# Designing a minibinder against a Nocardioides DsbA family oxidoreductase

The target is a DsbA family oxidoreductase from Nocardioides, possibly just one domain of it.

Target sequence: MIIDIWADVAHLDSYLAKVAWESALAEWEHSDDVQIVWHSYQVDRPSTYDAHRLLHLAGTTGRGDVARELMMKSFVTEEESSTDRAVLLRLAGEAGLDPAAAEALLDSDEHGYDVRVDEATAAQIGFAEAPYLVIDRKYGVGGAQPTAVYLSALNYARDHENETPEERTASACGGACGSCGCGA

Starting binder: GPPDRMAPYVARFNRRTGEAEVKQADEDGGHLPPEDPDDVFIFVAAASRADAERKIAARSAKLRR

Folding the sequences together gives this model.
């Protein structure tokens, strides 16, 4: 099961959804079958572009989850500036990123493409809200939801994982994978 | 809101036509099979079907093509 999450690190509802979502996975009996893919999304000002570029860097060394939690706590609960270079470098250091790599990123457009691809994918799906969660490219959960709703979405998606539109002519969606993203 | 009064609802929303069907996801018969390539599925917490329909309408307006 692949779960795609678009979230913004300076956005209150994105933080609330992360907490509720993590609680759902901690109690869900099939969580071992889950792969989570986080995507960058920017809701409002001030810009979180550089923070999201650092998140992509953190992901390359397995530090993505730690970095995201530190950034959300800083920007949402402590109201630190998401555009402040000193804040960004401190958070990168706390997440365990190489300090020289973090500085080089902020002096360049490194991982800027990755942020823009994530945002282009969001535009292609056509949601205009964050956070947005998609299970198996088929089931959407928009906005911050209670843990029980995330659990229900997980159970529903698992119980119906083999269902595709019978009237589709796209042969690539005839398997056990998600229906709407297959070879259409 | 009070979590003991909220239930999970699933909607099948067609992005091309704007048509939606809503069911309570944790009930027997809460199944909404995909019928069209433009169908997307949306989950919300709601106190009733009417509350779920209002929440789905607000969210789906942003998904319309």
């Amino acid at each position: 099961m692949i779960i795609d999450i678009w979230a913004d690190v300076a956005h209150l509802d994105s933080y609330l959804a992360k907490v509720a979502w993590e609680s759902a996975l901690a109690e869900w009996e099939h969580s071992d079958d889950v792969q989570i893919v986080w995507h960058s999304y920017q809701v409002d000002r001030p810009s979180t572009y550089d923070a999201h570029r650092l998140l992509h860097l953190a992901g390359t060394t397995g530090r993505g989850d730690v970095a995201r939690e530190l950034m959300m706590k800083s920007f949402v609960t402590e109201e630190e500036s998401s555009t402040d270079r000193a804040v960004l470098l401190r958070l990168a250091g706390e997440a365990g990123l190489d300090p020289a790599a973090a500085e080089a990123l902020l002096d360049s457009d490194e991982h800027g493409y990755d942020v823009r691809v994530d945002e282009a994918t969001a535009a292609q799906i056509g949601f205009a809200e964050a956070p947005y969660l998609v299970i198996d490219r088929k089931y959407g959960v928009g906005g911050a939801q209670p843990t029980a709703v995330y659990l229900s979405a997980l159970n529903y998606a698992r119980d119906h994982e083999n269902e595709t539109p019978e009237e589709r002519t796209a042969s690539a969606c005839g398997g056990a994978c998600g229906s709407c993203g297959c070879g259409a | 809101g009070p979590p003991d009064r909220m239930a999970p609802y699933v909607a099948r929303f067609n992005r091309r036509t704007g048509e939606a069907e809503v069911k309570q996801a944790d009930e027997d018969g809460g199944h909404l099979p995909p019928e069209d390539p433009d169908d997307v599925f949306i989950f919300v917490a709601a106190a009733s079907r009417a509350d779920a329909e209002r929440k789905i309408a607000a969210r789906s307006a942003k998904l319309r093509r």

All structures and binding outcomes here are computed, and none has been checked at the bench.

## The third strand and the loops

The first variant combines p.His31Arg, p.Pro34Phe, p.Phe41Gly and p.Ala45Ile, and predicted affinity falls sharply from the starting design, our parent. No reliable complex emerges. In the parent, binder His31 hydrogen-bonds to target Glu163, and binder Phe41 rests against target Lys138 and Tyr139 while pairing its backbone with target Gly140. Glycine removes that ring and may loosen the strand, though any of the substitutions could be responsible.

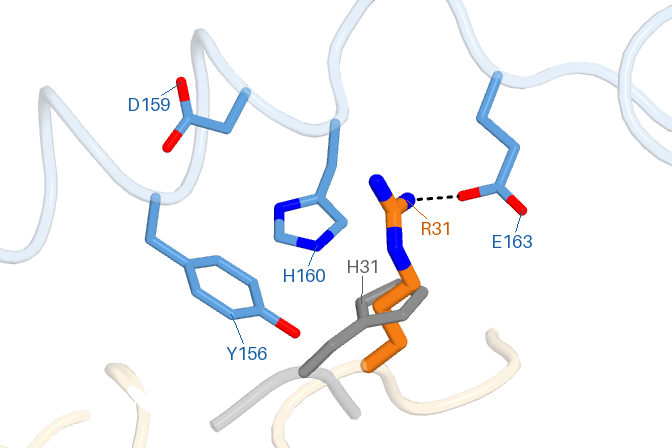
p.His31Arg beside target Tyr156, His160 and Glu163, with the old side chain gray, the new one orange and target residues blue. Dashes in these pictures mark polar contacts in a single prediction; the text goes by what most predictions agree on, which may be fewer bonds.

With p.Lys62Thr and p.Leu63Asn in the binder's tail, the modelled interaction gets weaker. Thr62 still meets target Ala128, but Asn63 only grazes target Phe127, which leucine lay against. Binder Arg59 also switches its hydrogen bond from target Gly142 to Tyr132. A polar amide is plausibly a poor partner for this greasy patch.

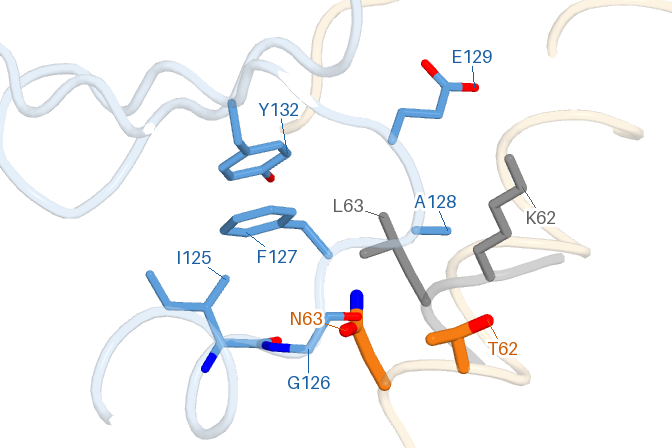
p.Lys62Thr and p.Leu63Asn near target Phe127, Ala128 and Tyr132.

The set p.Pro34Ala, p.Val40Leu, p.Phe41Met and p.Phe43Ala is predicted to be severely damaging. Its binding mode is uncertain, so only the parent offers clues. There, binder Phe43 nestles among target Tyr139, Val141, Ala153 and Tyr156. Alanine cannot fill that space, and the neighbouring Phe41 ring disappears too.

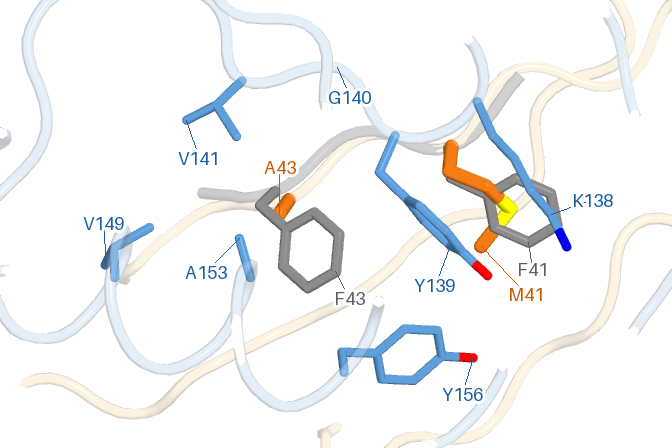
p.Phe43Ala and p.Phe41Met, overlaid on the parent's pose, near target Tyr139, Val141 and Tyr156.

Together, p.Arg15Gln, p.Phe43Met, p.Ala45Ser and p.Leu63Gln are expected to reduce affinity greatly, leaving no trustworthy pose. In the parent, binder Arg15 hydrogen-bonds to the backbone of target Ile125, and binder Ala45 sits against target Pro146. Glutamine has less reach than arginine, serine adds polarity, and methionine lacks a flat ring, but these possible costs cannot be separated.

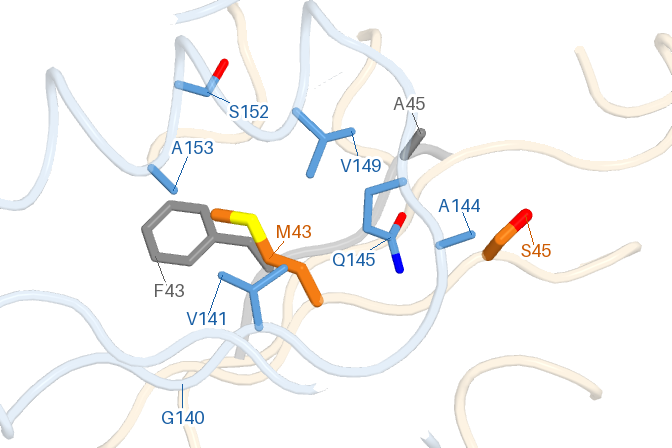
p.Phe43Met and p.Ala45Ser near target Val141, Gln145 and Ala153.

## The long loop and the end of the helix

The pair p.Pro34Gln and p.Ala61Arg is predicted to be tolerated, with essentially no change, and the parent stays. Binder Pro34 lay along target Glu163, Thr164 and Pro165. Glutamine keeps the Pro165 contact and hydrogen-bonds to target Lys138 and, through its backbone, Glu163, which looks like an even trade. Arg61, on the binder's helix, finds no stable partner.

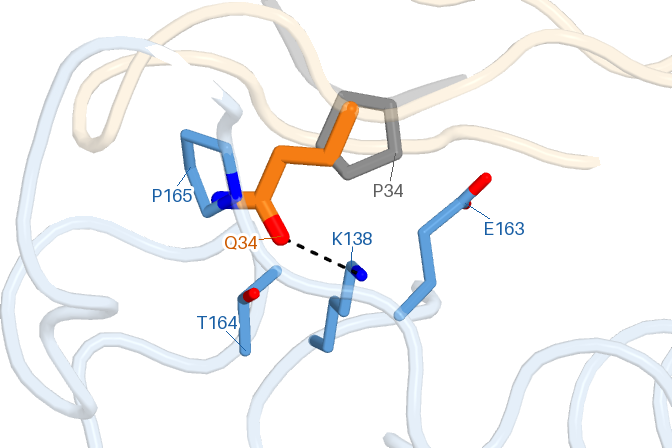
p.Pro34Gln among target Lys138, Glu163 and Pro165.

Predicted affinity also holds steady with p.Arg59Asn and p.Ala61Arg, and neither is kept. The shorter Asn59 gives up the hydrogen bond to the backbone of target Gly142, while binder Lys62 and Leu63 settle against target Gly126 and Ile125. That bond seems dispensable, perhaps because the tail compensates.

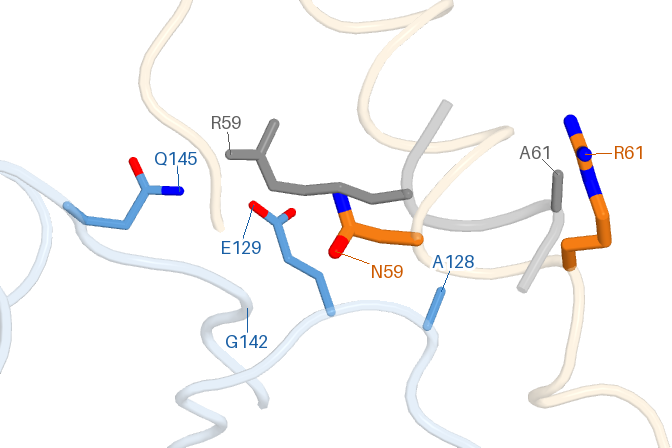
p.Arg59Asn and p.Ala61Arg near target Ala128, Glu129 and Gly142.

The modelled interaction gets much weaker with p.Ala25Phe, p.Pro33Gln, p.Pro37Phe and p.Phe43Met. No dependable placement results. In the parent, binder Ala25 has no steady contact and both prolines only skim the target, so the lost Phe43 ring is again a suspect. Replacing prolines could also make the loop floppier.

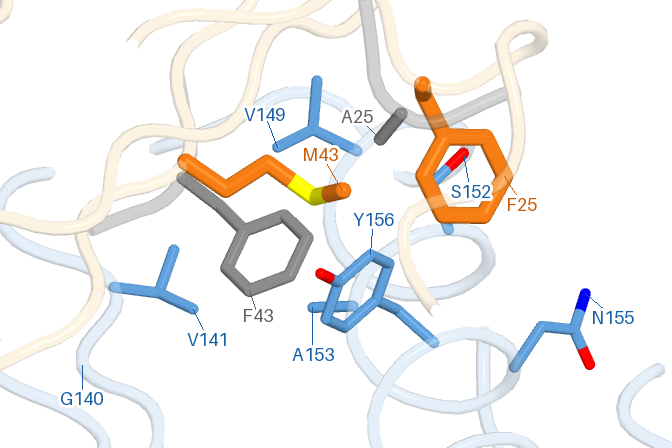
p.Phe43Met and p.Ala25Phe, overlaid on the parent's pose, near target Val141, Ala153 and Tyr156.

Combining p.Ala25Leu with p.Arg59Asn makes predicted affinity rise sharply, and this becomes the parent. Binder Leu25 reaches target Tyr156, offering the ring a hydrophobic partner where alanine offered none. Asn59 again drops the bond to target Gly142, with the same tail shift. Since Asn59 appeared in a neutral variant, the leucine contact is an appealing explanation, but only the pair is shown to help.

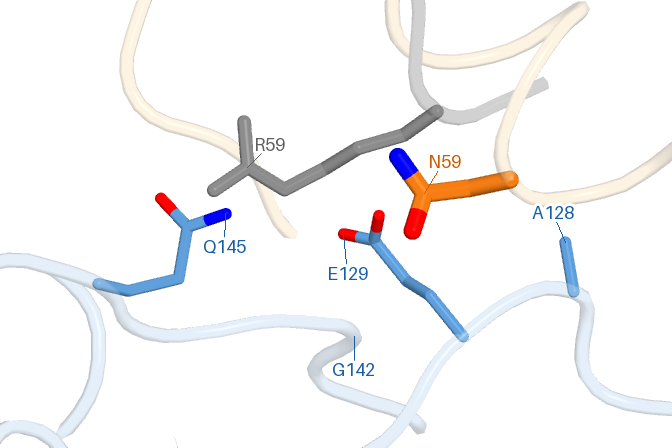
p.Arg59Asn near target Ala128, Glu129 and Gly142.

Adding p.Ala58Arg and p.Ala61Arg is predicted to be advantageous, and both carry forward. Binder Ala58 merely brushed target Ala128, whereas Arg58 forms a salt bridge with target Glu129. Arg61 now leans on target Ala128. Long, positive side chains seem to suit this acidic spot, although Arg61 made no steady contact in earlier variants and may depend on its new surroundings.

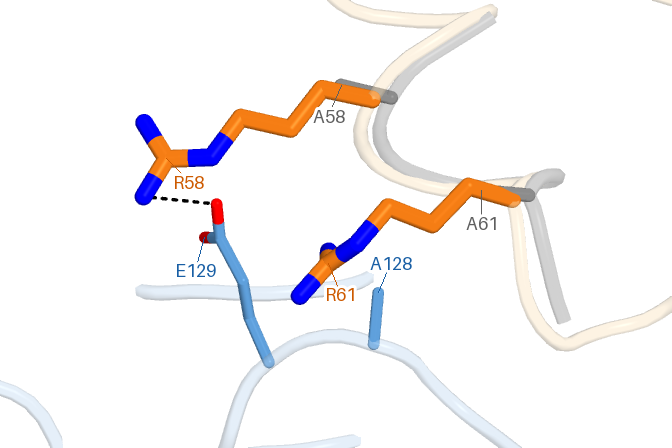
p.Ala58Arg and p.Ala61Arg beside target Ala128 and Glu129.

## The edges of the interface

The variant with p.Ala7Leu, p.His31Val, p.Pro34Arg and p.Arg61Ala is expected to reduce affinity drastically. It yields no credible complex. Valine cannot reproduce the polar contact of binder His31 with target Glu163, and alanine reverses the change that brought binder residue 61 to target Ala128. Arg34 might also be repelled by target Lys138.

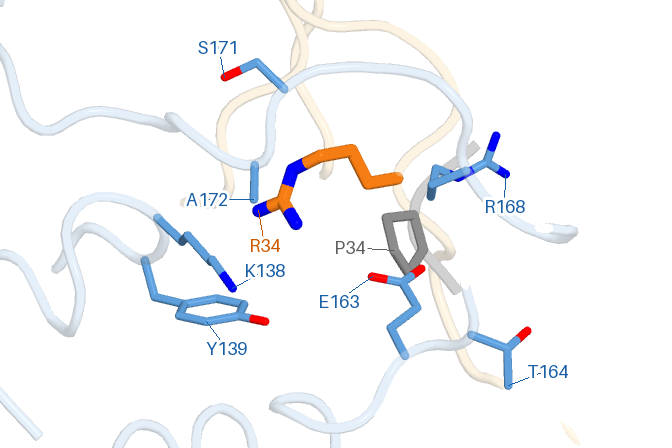
p.Pro34Arg near target Lys138, Glu163 and Arg168.

With p.Ala7Ser, p.Arg49Pro, p.Ala50Glu and p.Ser60Thr, the modelled interaction gets stronger, giving a new parent. None of these binder positions steadily touches the target before or after. Binder Ile42 does gain a contact with target Gly140, but the contacts hardly explain the result. Proline and glutamate often suit the start of a helix, so an effect on the binder's own fold is possible.

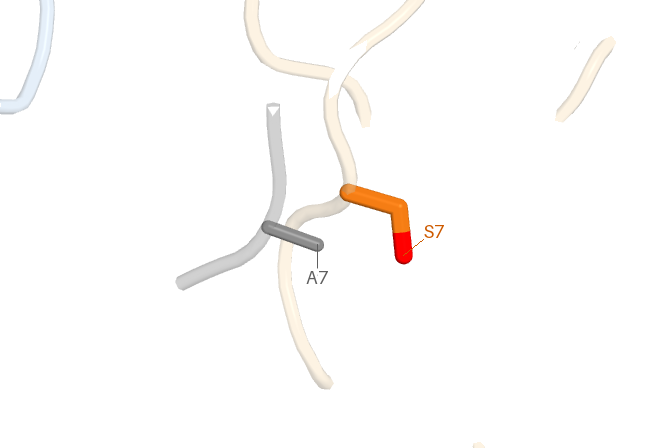
p.Ala7Ser, with no target residue close enough to be drawn.

Predicted affinity is about level after p.Pro34Glu and p.Arg64Lys, so the parent is retained. Binder Glu34 forms a salt bridge with target Lys138 in place of proline's contacts. Meanwhile binder His31 fits less snugly against target Glu163, and binder Pro37 leaves target Pro165. Position 64 stays uninvolved. The new charge pair may simply offset the lost packing.

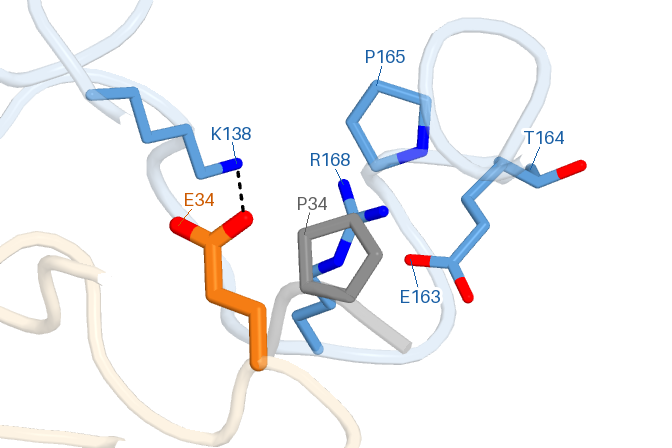
p.Pro34Glu near target Lys138, Glu163 and Pro165.

## The tail and the end of the third strand

The substitutions p.Glu35Leu and p.Leu63Phe are predicted to be damaging. Binder residue 35 stays marginal, while Phe63 lies against target Gly126 and Phe127 instead of Ile125. Binder Pro37 picks up target Arg168, but binder Arg58 and Arg61 lose their packing with target Glu129 and Ala128. The bulkier ring may displace the helix end, so hydrophobicity alone seems insufficient here.

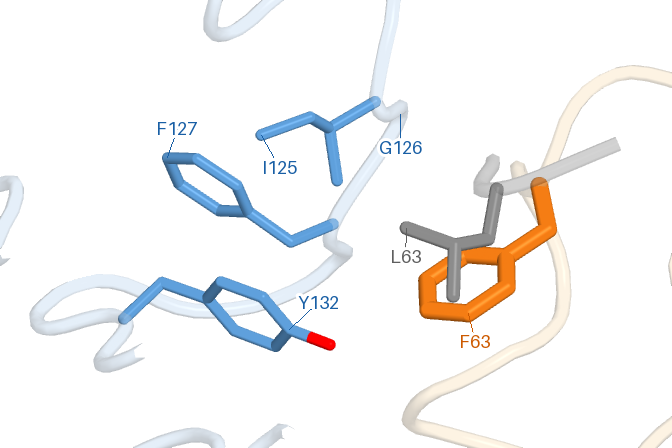
p.Leu63Phe near target Ile125, Gly126 and Phe127.

Predicted affinity plunges with p.His31Ala and p.Ala45Phe, and the binder cannot be placed with confidence. The parent's His31 hydrogen-bonds to target His160 and Glu163, which an alanine side chain cannot do. Its Ala45 sits close to target Pro146 with a backbone hydrogen bond to target Gln145, where a phenyl ring may not fit.

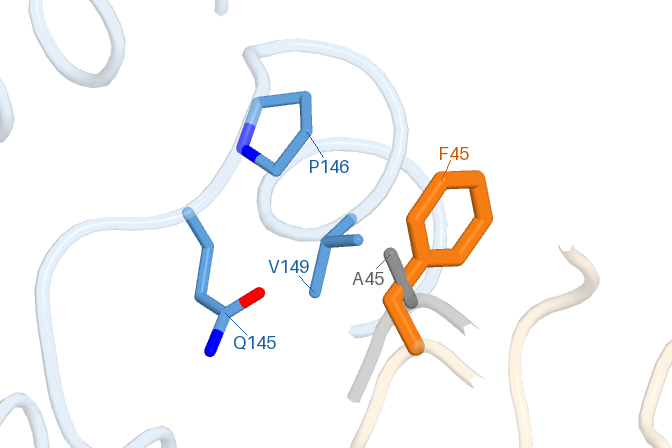
p.Ala45Phe beside target Gln145, Pro146 and Val149.

For p.Ala45Gln with p.Arg64Tyr, the modelled interaction gets far weaker. Binder Gln45 touches target Pro146 and Val149 but loses the backbone bond to target Gln145. Tyr64, at a previously idle position, pairs its backbone with target Ile125, while binder Arg15 loses its bond there and Leu63 moves to target Phe127. Binder Ile42 and Arg58 also lose their contacts with target Gly140 and Glu129. The new contacts apparently come at the expense of the established fit.

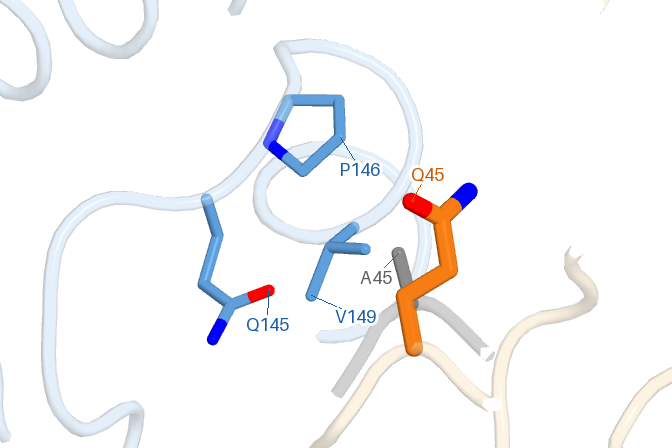
p.Ala45Gln beside target Gln145, Pro146 and Val149.

## What this target wants

The best design carries p.Ala7Ser, p.Ala25Leu, p.Arg49Pro, p.Ala50Glu, p.Ala58Arg, p.Arg59Asn, p.Ser60Thr and p.Ala61Arg. Its modelled interaction is far stronger than the starting design's, and its interface is predicted with confidence.

Final binder: GPPDRMSPYVARFNRRTGEAEVKQLDEDGGHLPPEDPDDVFIFVAAASPEDAERKIARNTRKLRR

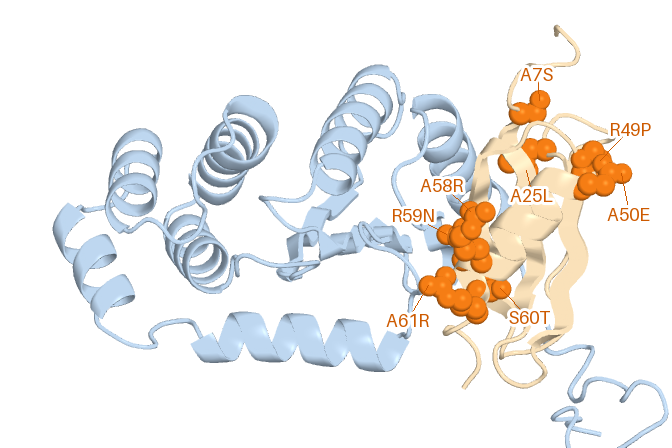
The final complex, with the target pale blue, the binder pale orange and side chains that differ from the start as orange spheres.

The predictions favor a binder strand that pairs with the target's backbone at Lys138 and Gly140, with aromatic rings at binder positions 41 and 43 covering target Tyr139 and its neighbours. Target Tyr156 is a hub, met by both rings and by binder Val10 and Leu25. Alanine is favored at binder position 45, probably for being both small and nonpolar, since variants carrying serine there fare as poorly as those with larger residues.

Around that core, the models favor binder His31 for hydrogen bonds to target His160 and Glu163, binder Arg15 for the backbone of target Ile125, and arginines at binder positions 58 and 61 facing target Glu129 and Ala128. Leucine is preferred at binder position 63 over polar or aromatic replacements. Binder position 34 looks more forgiving, accepting glutamine or glutamate, and position 59 does not need arginine.

The predictions argue against removing the strand's rings, replacing His31 or Ala45, and adding contacts that dislodge existing ones. Every variant carries several substitutions, so these single-position preferences remain inferences.